A binder for this site on adenine phosphoribosyltransferase has to handle several kinds of chemistry at once. Hydrophobic side chains lie among charged groups, loops and the backbone of a strand, and covering the oily patches risks taking water away from their polar neighbors without offering new partners.

The target sequence: MSDLIKNSIRAIHDYPKAGIVFRDITPLLADGAAFKATIDAFVQRYSDKNLTKIVGMEARGFIFGTALAYALGIGFVPLRKPGKLPSKTLSQSYALEYGEDALEMHVDALSADDHVLVIDDLLATGGTVLAAIKLIKQTDASVEECAFVITLKDLPGAQRLQEASIPYYTLCEF

The starting design, a 73-residue minibinder: GELSEEEEKKLEEIFYNALDNYQHDPDEPANRFFTIQLSKKVIKEMFEDFKKNGVKAFIKELKEIKEKALKKQ

Co-folded model of the target and the binder:
């Protein structure tokens, strides 16, 4: 199961130099069996968790998040960079050396009745997903888990989530 | 002198946040379906360069790497 999904992610190894690999999900998306297997794995894990919303990070998290929300019969909530969502938003910043970036969510997207899954295609360093968790924590909603298609094991994302006591699940590791 | 453990940990957090932010930038065409995996050796080299040259130089390096990969495709 994970081999089908993992093998559908294209790789360009050691280019332009040793130790750099590009991971491309377009073959996974184009392969109906692999894409179905991806969504079905999340459905199997989450169908009995009483989730009310799937929260997905722009832009690749929208792909998997909307498919999963449809399959579970629940709503989808997008998180976007500043200025991309209309109407009133909540914002959560995170630090960069020469400033900061942020994630935004509509003020009315989540309430205390919500139990959510946070989803993205990739867990690498964890900065964006940690910001997403902080953004959701500005509401009274609860978070079941963070879900990813790919985790890059040589980067600290998984450790940062573990240190913050944030549970996560991943389909593939590279 | 060398950075304290606290100072280095702060810089490391900023470094990883910058890498993650670039990989999640929806306005960068290469990021729509394409991500960079870096070995531990390359990450260490990039972090040392980041400490010397800052975030703008680091992001420029990432863009150049992705541009080369797009041409290879």
């Amino acid at each position: 199961m994970s081999d089908l999904i993992k093998n559908s992610i294209r790789a360009i190894h050691d280019y332009p130099k040793a130790g750099i690999v590009f991971r491309d999900i377009t073959p996974l998306l184009a392969d109906g069996a692999a894409f179905k297997a991806t969504i079905d794995a999340f459905v199997q894990r989450y169908s009995d968790k009483n989730l009310t919303k799937i929260v997905g990070m722009e832009a690749r998290g929208f792909i998997f998040g909307t498919a999963l929300a449809y399959a579970l019969g629940i709503g989808f909530v997008p998180l976007r960079k500043p200025g991309k969502l209309p109407s009133k938003t909540l914002s959560q910043s995170y630090a960069l050396e020469y400033g900061e970036d942020a994630l935004e969510m509509h003020v009315d997207a989540l309430s205390a009745d919500d139990h959510v899954l946070v989803i993205d295609d990739l867990l690498a360093t964890g900065g964006t997903v940690l910001a997403a968790i902080k953004l959701i924590k500005q509401t009274d909603a609860s978070v079941e888990e963070c879900a990813f298609v790919i985790t890059l094991k040589d980067l600290p994302g998984a450790q940062r989530l573990q240190e913050a006591s944030i549970p996560y699940y991943t389909l593939c590791e590279f | 002198g060398e950075l304290s453990e606290e100072e280095e940990k702060k810089l490391e957090e900023i470094f990883y946040n910058a890498l993650d932010n670039y990989q999640h930038d929806p306005d960068e065409p290469a990021n729509r379906f394409f991500t960079i995996q870096l070995s531990k050796k390359v990450i260490k080299e990039m972090f040392e360069d980041f400490k010397k040259n800052g975030v703008k130089a680091f992001i420029k390096e990432l863009k150049e790497i992705k541009e080369k990969a797009l041409k290879k495709q």

Nothing here was measured: every structure and outcome came from computational prediction. Each trial mutated the binder and was compared with the parent sequence, the best design up to that point. The first parent was the starting design, which could not be placed reliably on the target.

## Trial 1: Positions 34, 40 and 69

Methionine in place of Phe34, proline in place of Lys40 and isoleucine in place of Ala69 were together predicted to stabilize the complex. A defined interface appeared. On the binder's strand, Met34 lay against target Phe22 and Asp24, with a backbone hydrogen bond to target Arg60. Pro40, in the second helix, met target Asp154, while Ile69, in the third, covered target Ile12, Tyr15 and Phe22. This trial alone could not divide the credit, and all three mutations were carried forward.

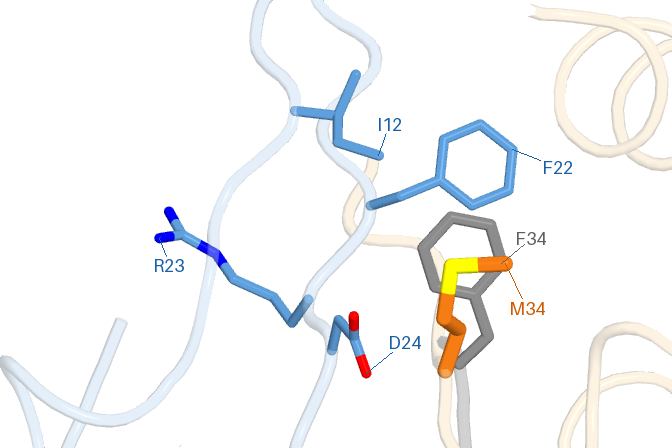
Methionine (orange) in place of Phe34 (gray), with target Ile12, Phe22, Arg23 and Asp24 in blue. In every panel, a dashed line is a polar contact in that particular model; the description keeps to bonds found in a majority of the models.

## Trial 2: Position 21

Phenylalanine in place of Asn21 was computed to be favorable. The asparagine, in the first helix, had hydrogen-bonded to target Lys81, Tyr94 and Asp101. The ring kept only packing against Asp101, but binder Asp25 and Asp27 gained salt bridges to target Lys81. Freeing that lysine for charged partners may have outweighed the lost bonds. Phe21 joined the parent sequence.

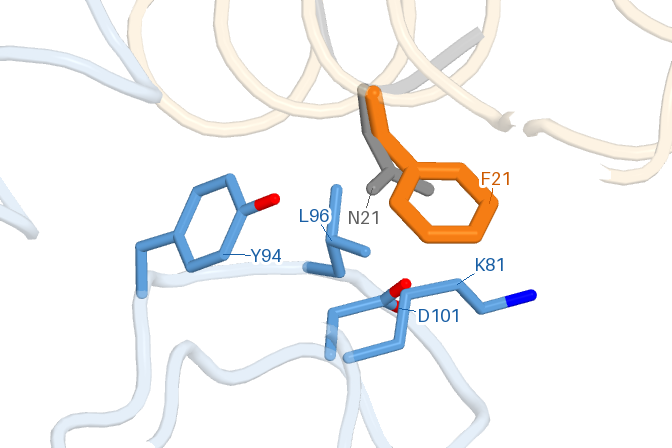
Phenylalanine in place of Asn21, with target Lys81, Tyr94, Leu96 and Asp101.

## Trial 3: Positions 26, 68 and 72

With glutamine in place of Pro26, histidine in place of Lys68 and arginine in place of Lys72, the design was predicted to bind worse. Loop residue 26 traded contact with target Lys81 for Ala59. In the third helix, His68 lost packing against target Tyr15, while Arg72 kept the lysine's partners. No single mutation could be blamed, and none was kept.

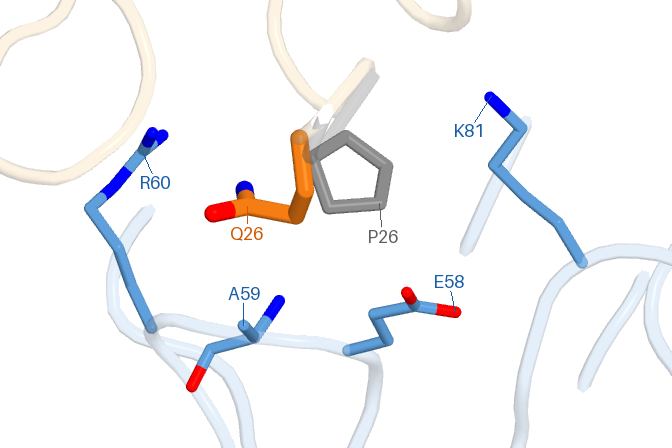
Glutamine in place of Pro26, with target Glu58, Ala59, Arg60 and Lys81.

## Trial 4: Position 69

Alanine in place of Ile69 was expected to hurt badly. Undoing this one earlier mutation left the binder without a reliable placement. A methyl group is probably too small to fill the hydrophobic patch formed by target Ile12, Tyr15 and Phe22. Isoleucine stayed.

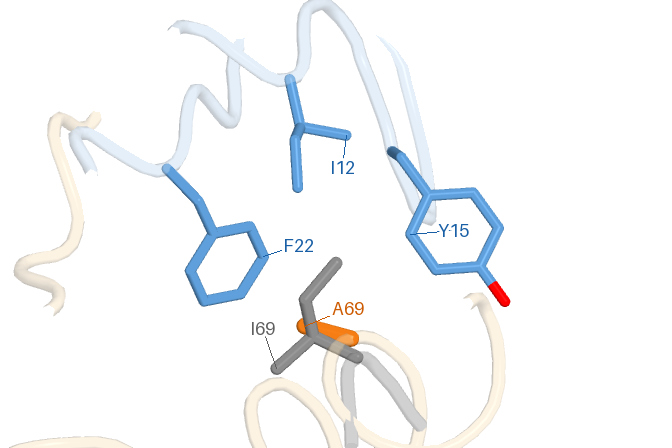
Alanine in place of Ile69, with target Ile12, Tyr15 and Phe22.

## Trial 5: Position 34

Phenylalanine in place of Met34, another reversal, was predicted to destabilize the complex. The ring still touched target Phe22 and Asp24 but missed Arg23. The binder's third helix also lost contacts, including Ile65 with target Phe22 and Ile69 with target Ile12. Flexible methionine, which was retained, may let strand and helix share this surface more easily.

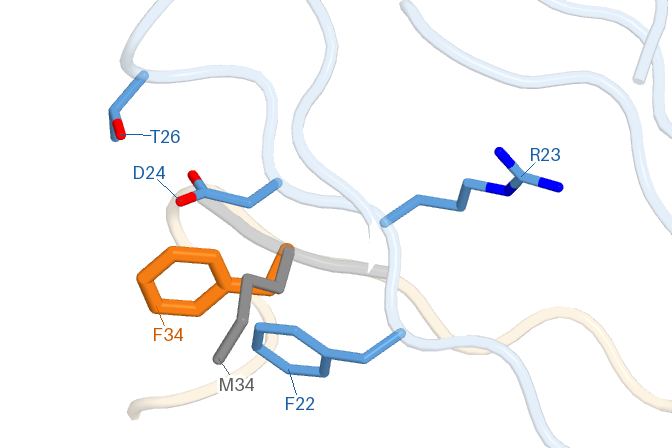
Phenylalanine in place of Met34, with target Phe22, Arg23, Asp24 and Thr26.

## Trial 6: Position 17

Glutamate in place of Asn17 was computed to be roughly neutral. This first-helix position exchanged a hydrogen bond to target Arg160 for a salt bridge and stopped touching target Tyr94. Binder Asp20 and Asp27 lost their bonds to target Gly127 and Lys81, respectively, perhaps cancelling the gain. The parent sequence was unchanged.

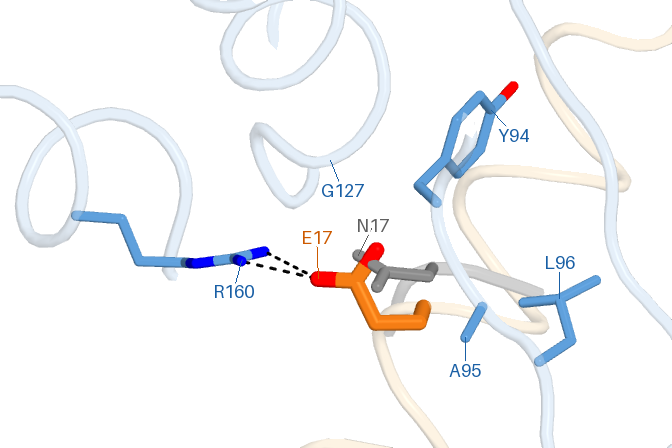
Glutamate in place of Asn17, with target Tyr94, Gly127 and Arg160.

## Trial 7: Position 54

Lysine in place of Gly54 was computed to be strongly unfavorable and was dropped. No dependable binding arrangement remained. The glycine had only grazed target Glu97, so contacts do not explain the result. This binder loop may need a backbone shape that glycine adopts more easily.

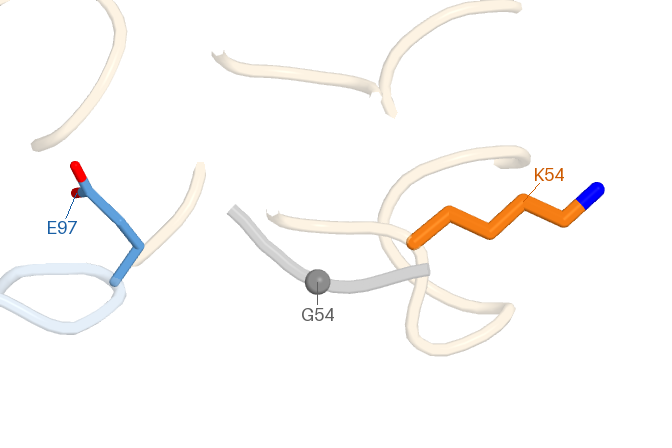
Lysine in place of Gly54, with target Glu97.

## Trial 8: Position 66

Tryptophan in place of Lys66 was expected to hurt. Both side chains reached from the third helix to target Phe22. Farther away, binder His24 switched its hydrogen bond from target Asp120 to Arg60, and binder Asp27 lost its salt bridge to target Lys81. The bulky ring may have shifted the binder's seating, and it was not kept.

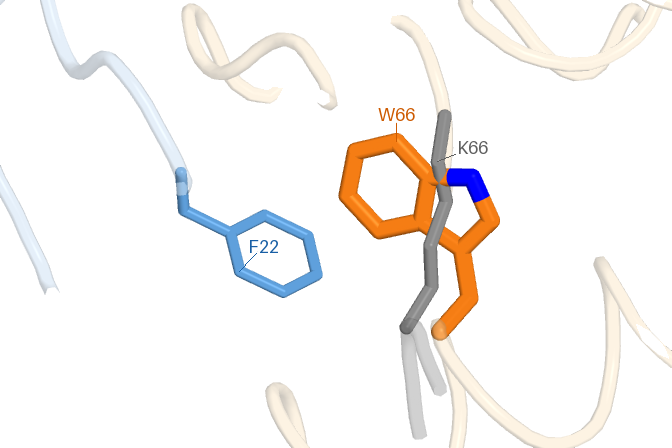
Tryptophan in place of Lys66, with target Phe22.

## Trial 9: Positions 25, 34 and 38

Tryptophan in place of Asp25, tyrosine in place of Met34 and serine in place of Leu38 were predicted to destabilize the complex severely. The binder's position became uncertain. In the parent sequence, loop residue Asp25 had paired with target Lys81, while Met34 and Leu38 on the strand had covered target Phe22 and Ile20. Lost charge, added bulk or lost hydrophobic packing could each have contributed. The set was discarded.

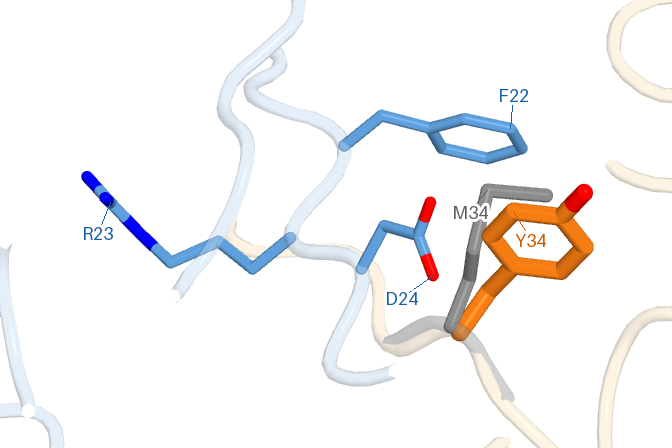
Tyrosine in place of Met34, with target Phe22, Arg23 and Asp24.

## Trial 10: Positions 20, 32 and 35

A variant with tyrosine in place of Asp20, leucine in place of Arg32 and isoleucine in place of Thr35 was predicted to bind far worse. It gave no trustworthy complex and was set aside. In the first helix, Asp20 had hydrogen-bonded to target Thr125, Thr128 and the backbone of Gly127, a polar nest suited to a small carboxylate. Thr35 had paired backbones with target Arg23, whereas Arg32 had only brushed target Arg60. Losing Asp20 is a plausible cause, though it was not tested alone.

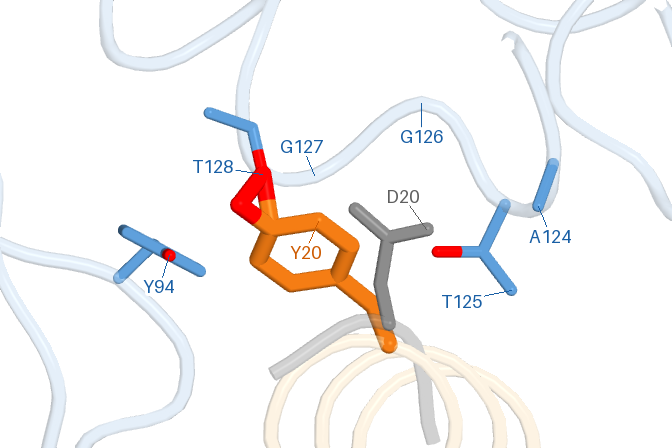
Tyrosine in place of Asp20, with target Thr125, Gly126, Gly127 and Thr128.

## Trial 11: Position 16

Tryptophan in place of Tyr16 was expected to make little difference. This first-helix residue kept its backbone hydrogen bond to target Thr125 and its packing against target Thr125 and Pro156. The larger ring also reached target Leu155, without clear benefit, so tyrosine remained.

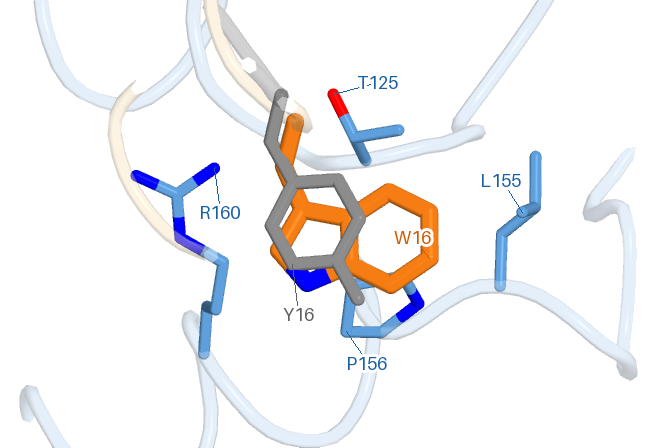
Tryptophan in place of Tyr16, with target Thr125, Leu155, Pro156 and Arg160.

## Trial 12: Position 34

Arginine in place of Met34 was computed to be highly unfavorable. As with phenylalanine, contact with target Arg23 disappeared and binder Ile65 left target Phe22. Binder Asp20 and Asp27 each lost a polar contact too. A positive charge near target Arg23 and Arg60, laid against an aromatic ring, may explain the heavier penalty. Methionine again stayed.

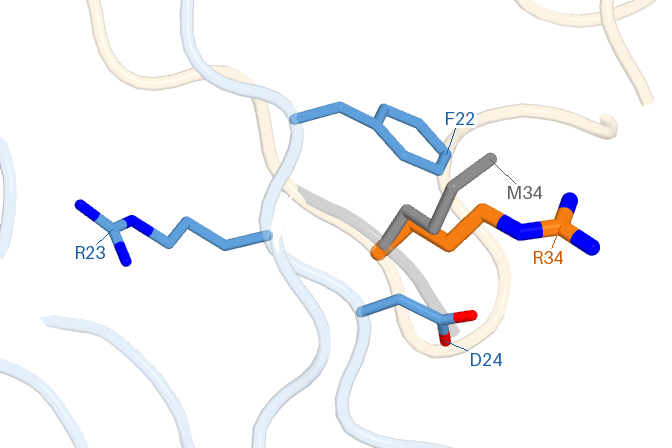
Arginine in place of Met34, with target Phe22, Arg23 and Asp24.

## Trial 13: Position 66

Glycine in place of Lys66 was predicted to stabilize the complex greatly, and it entered the parent sequence. Direct contact with target Phe22 nearly vanished, and the gains appeared along the binder's first helix. Asn17 bonded to the backbone of target Tyr94, Ala18 met target Leu96, and Phe21 reached target Tyr98, although binder Ile14 and Lys68 lost contacts. Since tryptophan had gone the other way, less bulk here probably let the whole binder settle more favorably.

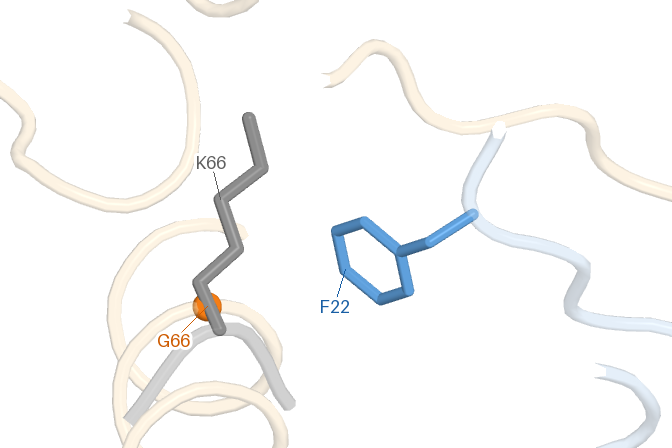
Glycine in place of Lys66, with target Phe22.

## Trial 14: Position 26

With isoleucine in place of Pro26, the design was predicted to bind worse. Proline had rested against target Glu58 and Lys81, whereas isoleucine touched only Ala59. The first helix made some new contacts but lost others with target Tyr94 and Leu96. Proline's rigid ring may hold the binder loop in shape, and it was retained.

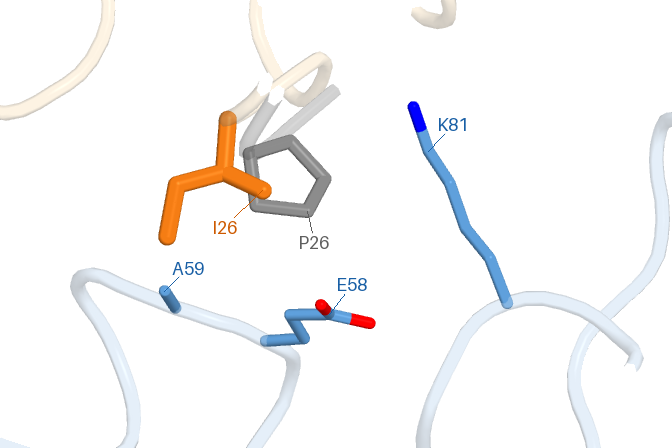
Isoleucine in place of Pro26, with target Glu58, Ala59 and Lys81.

## Trial 15: Positions 21, 25 and 31

Threonine in place of Phe21, tyrosine in place of Asp25 and glutamine in place of Asn31 were expected to hurt considerably. Thr21 hydrogen-bonded to target Tyr94 and Asp101 but gave up the ring's packing against target Leu96, Tyr98 and Glu100. Tyr25 touched target Lys81 without a salt bridge, and Gln31 lost the backbone hydrogen bond to target Arg60. Any of these losses could have mattered, and the parent sequence stood.

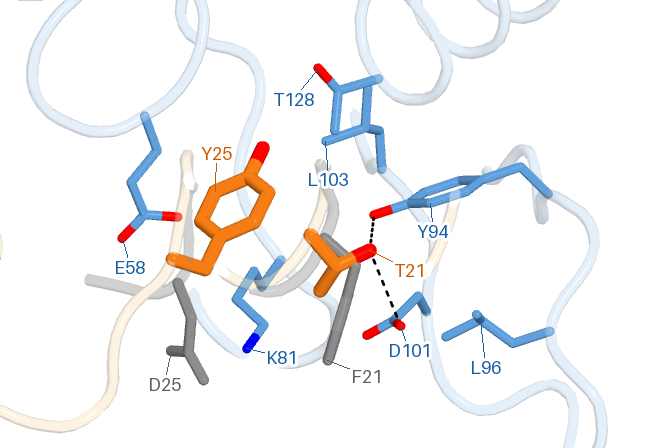
Threonine in place of Phe21 and tyrosine in place of Asp25, with target Glu58, Lys81, Tyr94, Leu96 and Asp101.

## Trial 16: Positions 16, 35 and 37

Together, leucine in place of Tyr16, glutamate in place of Thr35 and tryptophan in place of Gln37 were computed to be very unfavorable. Leu16 kept the tyrosine's contacts, and the strand's backbone pairing survived. Glu35 gained a salt bridge to target Arg60 but sat near the like charge of target Asp121. Trp37 packed more widely, yet lost glutamine's hydrogen bonds to target Arg23 and the backbone of Phe174. Repulsion and lost polar partners may have outweighed the gains. None was carried forward.

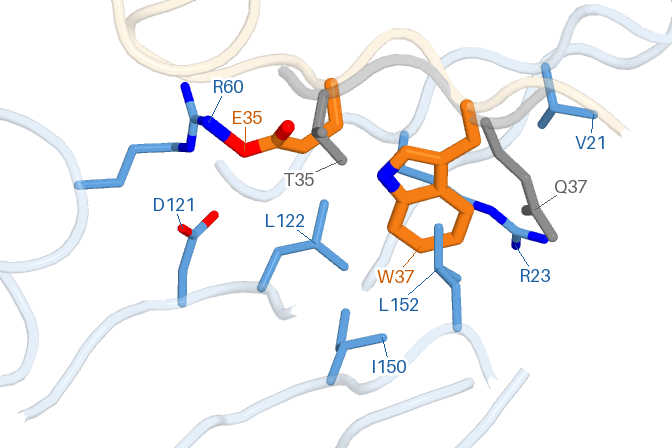
Tryptophan in place of Gln37 and glutamate in place of Thr35, with target Val21, Arg23, Arg60, Asp121 and Leu122.

## Trial 17: Position 18

Aspartate in place of Ala18 was predicted to destabilize the complex. It still touched target Leu96 and added hydrogen bonds to the backbone of target Glu97 and Tyr98. However, its first-helix neighbors Asn17 and Phe21 lost contacts with target Tyr94. The new bonds may not have repaid that shift and the cost of partly burying a charge. Alanine stayed.

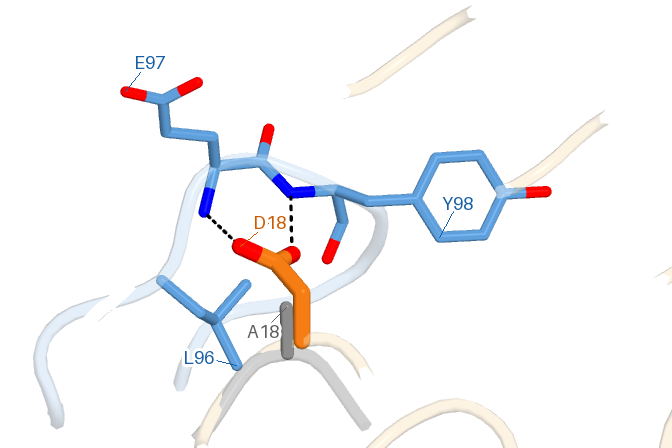
Aspartate in place of Ala18, with target Leu96, Glu97 and Tyr98.

## Trial 18: Position 27

Proline in place of Asp27 was expected to hurt severely and was not adopted. The salt bridge to target Lys81 disappeared, and proline found no lasting partner. Binder Ala18 and Phe21 also parted from target Leu96, suggesting that the disturbance spread from the loop into the first helix.

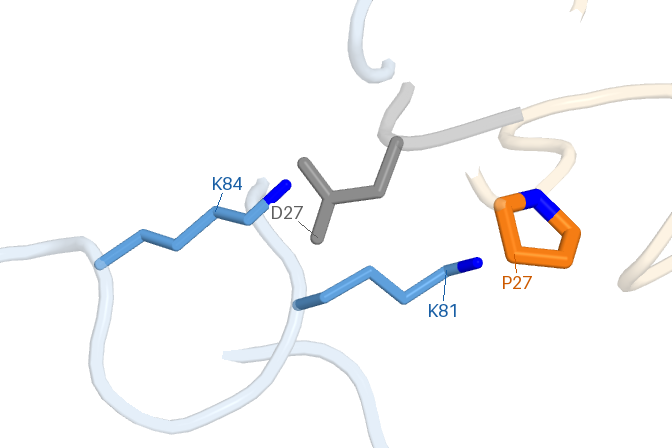
Proline in place of Asp27, with target Lys81 and Lys84.

## What this target wants from a binder

The best design overall came from trial 13 and was predicted to bind far better than the start, with a confidently modelled interface. It carried Phe21, Met34, Pro40, Gly66 and Ile69, of which only Pro40 was never tested alone.

Its sequence: GELSEEEEKKLEEIFYNALDFYQHDPDEPANRFMTIQLSPKVIKEMFEDFKKNGVKAFIKELKEIGEKILKKQ

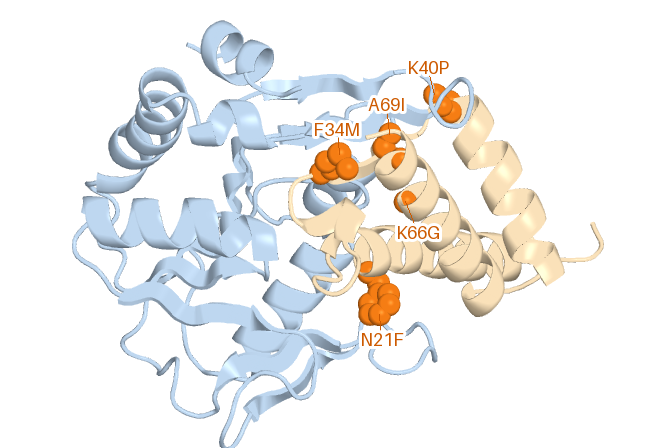
The final complex, with the target pale blue, the binder pale orange and side chains that differ from the start as orange spheres.

The predictions favored a binder strand that paired backbones with target Val21 and Arg23, flanked by closely fitted hydrophobic packing. Around target Phe22, that meant flexible methionine at binder position 34, isoleucine at 69 and tiny glycine at 66. Against the target loop from Tyr94 to Asp101, they preferred phenylalanine at binder position 21 and alanine at 18.

The favored polar contacts were just as specific. Binder Asp25 and Asp27 paired with target Lys81, with Pro26 between them, and binder Asp20 sat in the nest formed by target Thr125, Gly127 and Thr128. Thr35 and Gln37 supplied neutral polar side chains on the binder's strand. Support for positions 20, 25, 35 and 37 was less direct, because they changed only alongside other mutations.

In the binder, the predictions argued against a ring or positive charge at 34, bulk at 66, alanine at 69, proline at 27 and lysine in place of Gly54. They also gave no reason to value a new contact for its own sake: an added salt bridge or hydrogen bond often came with losses elsewhere in the interface.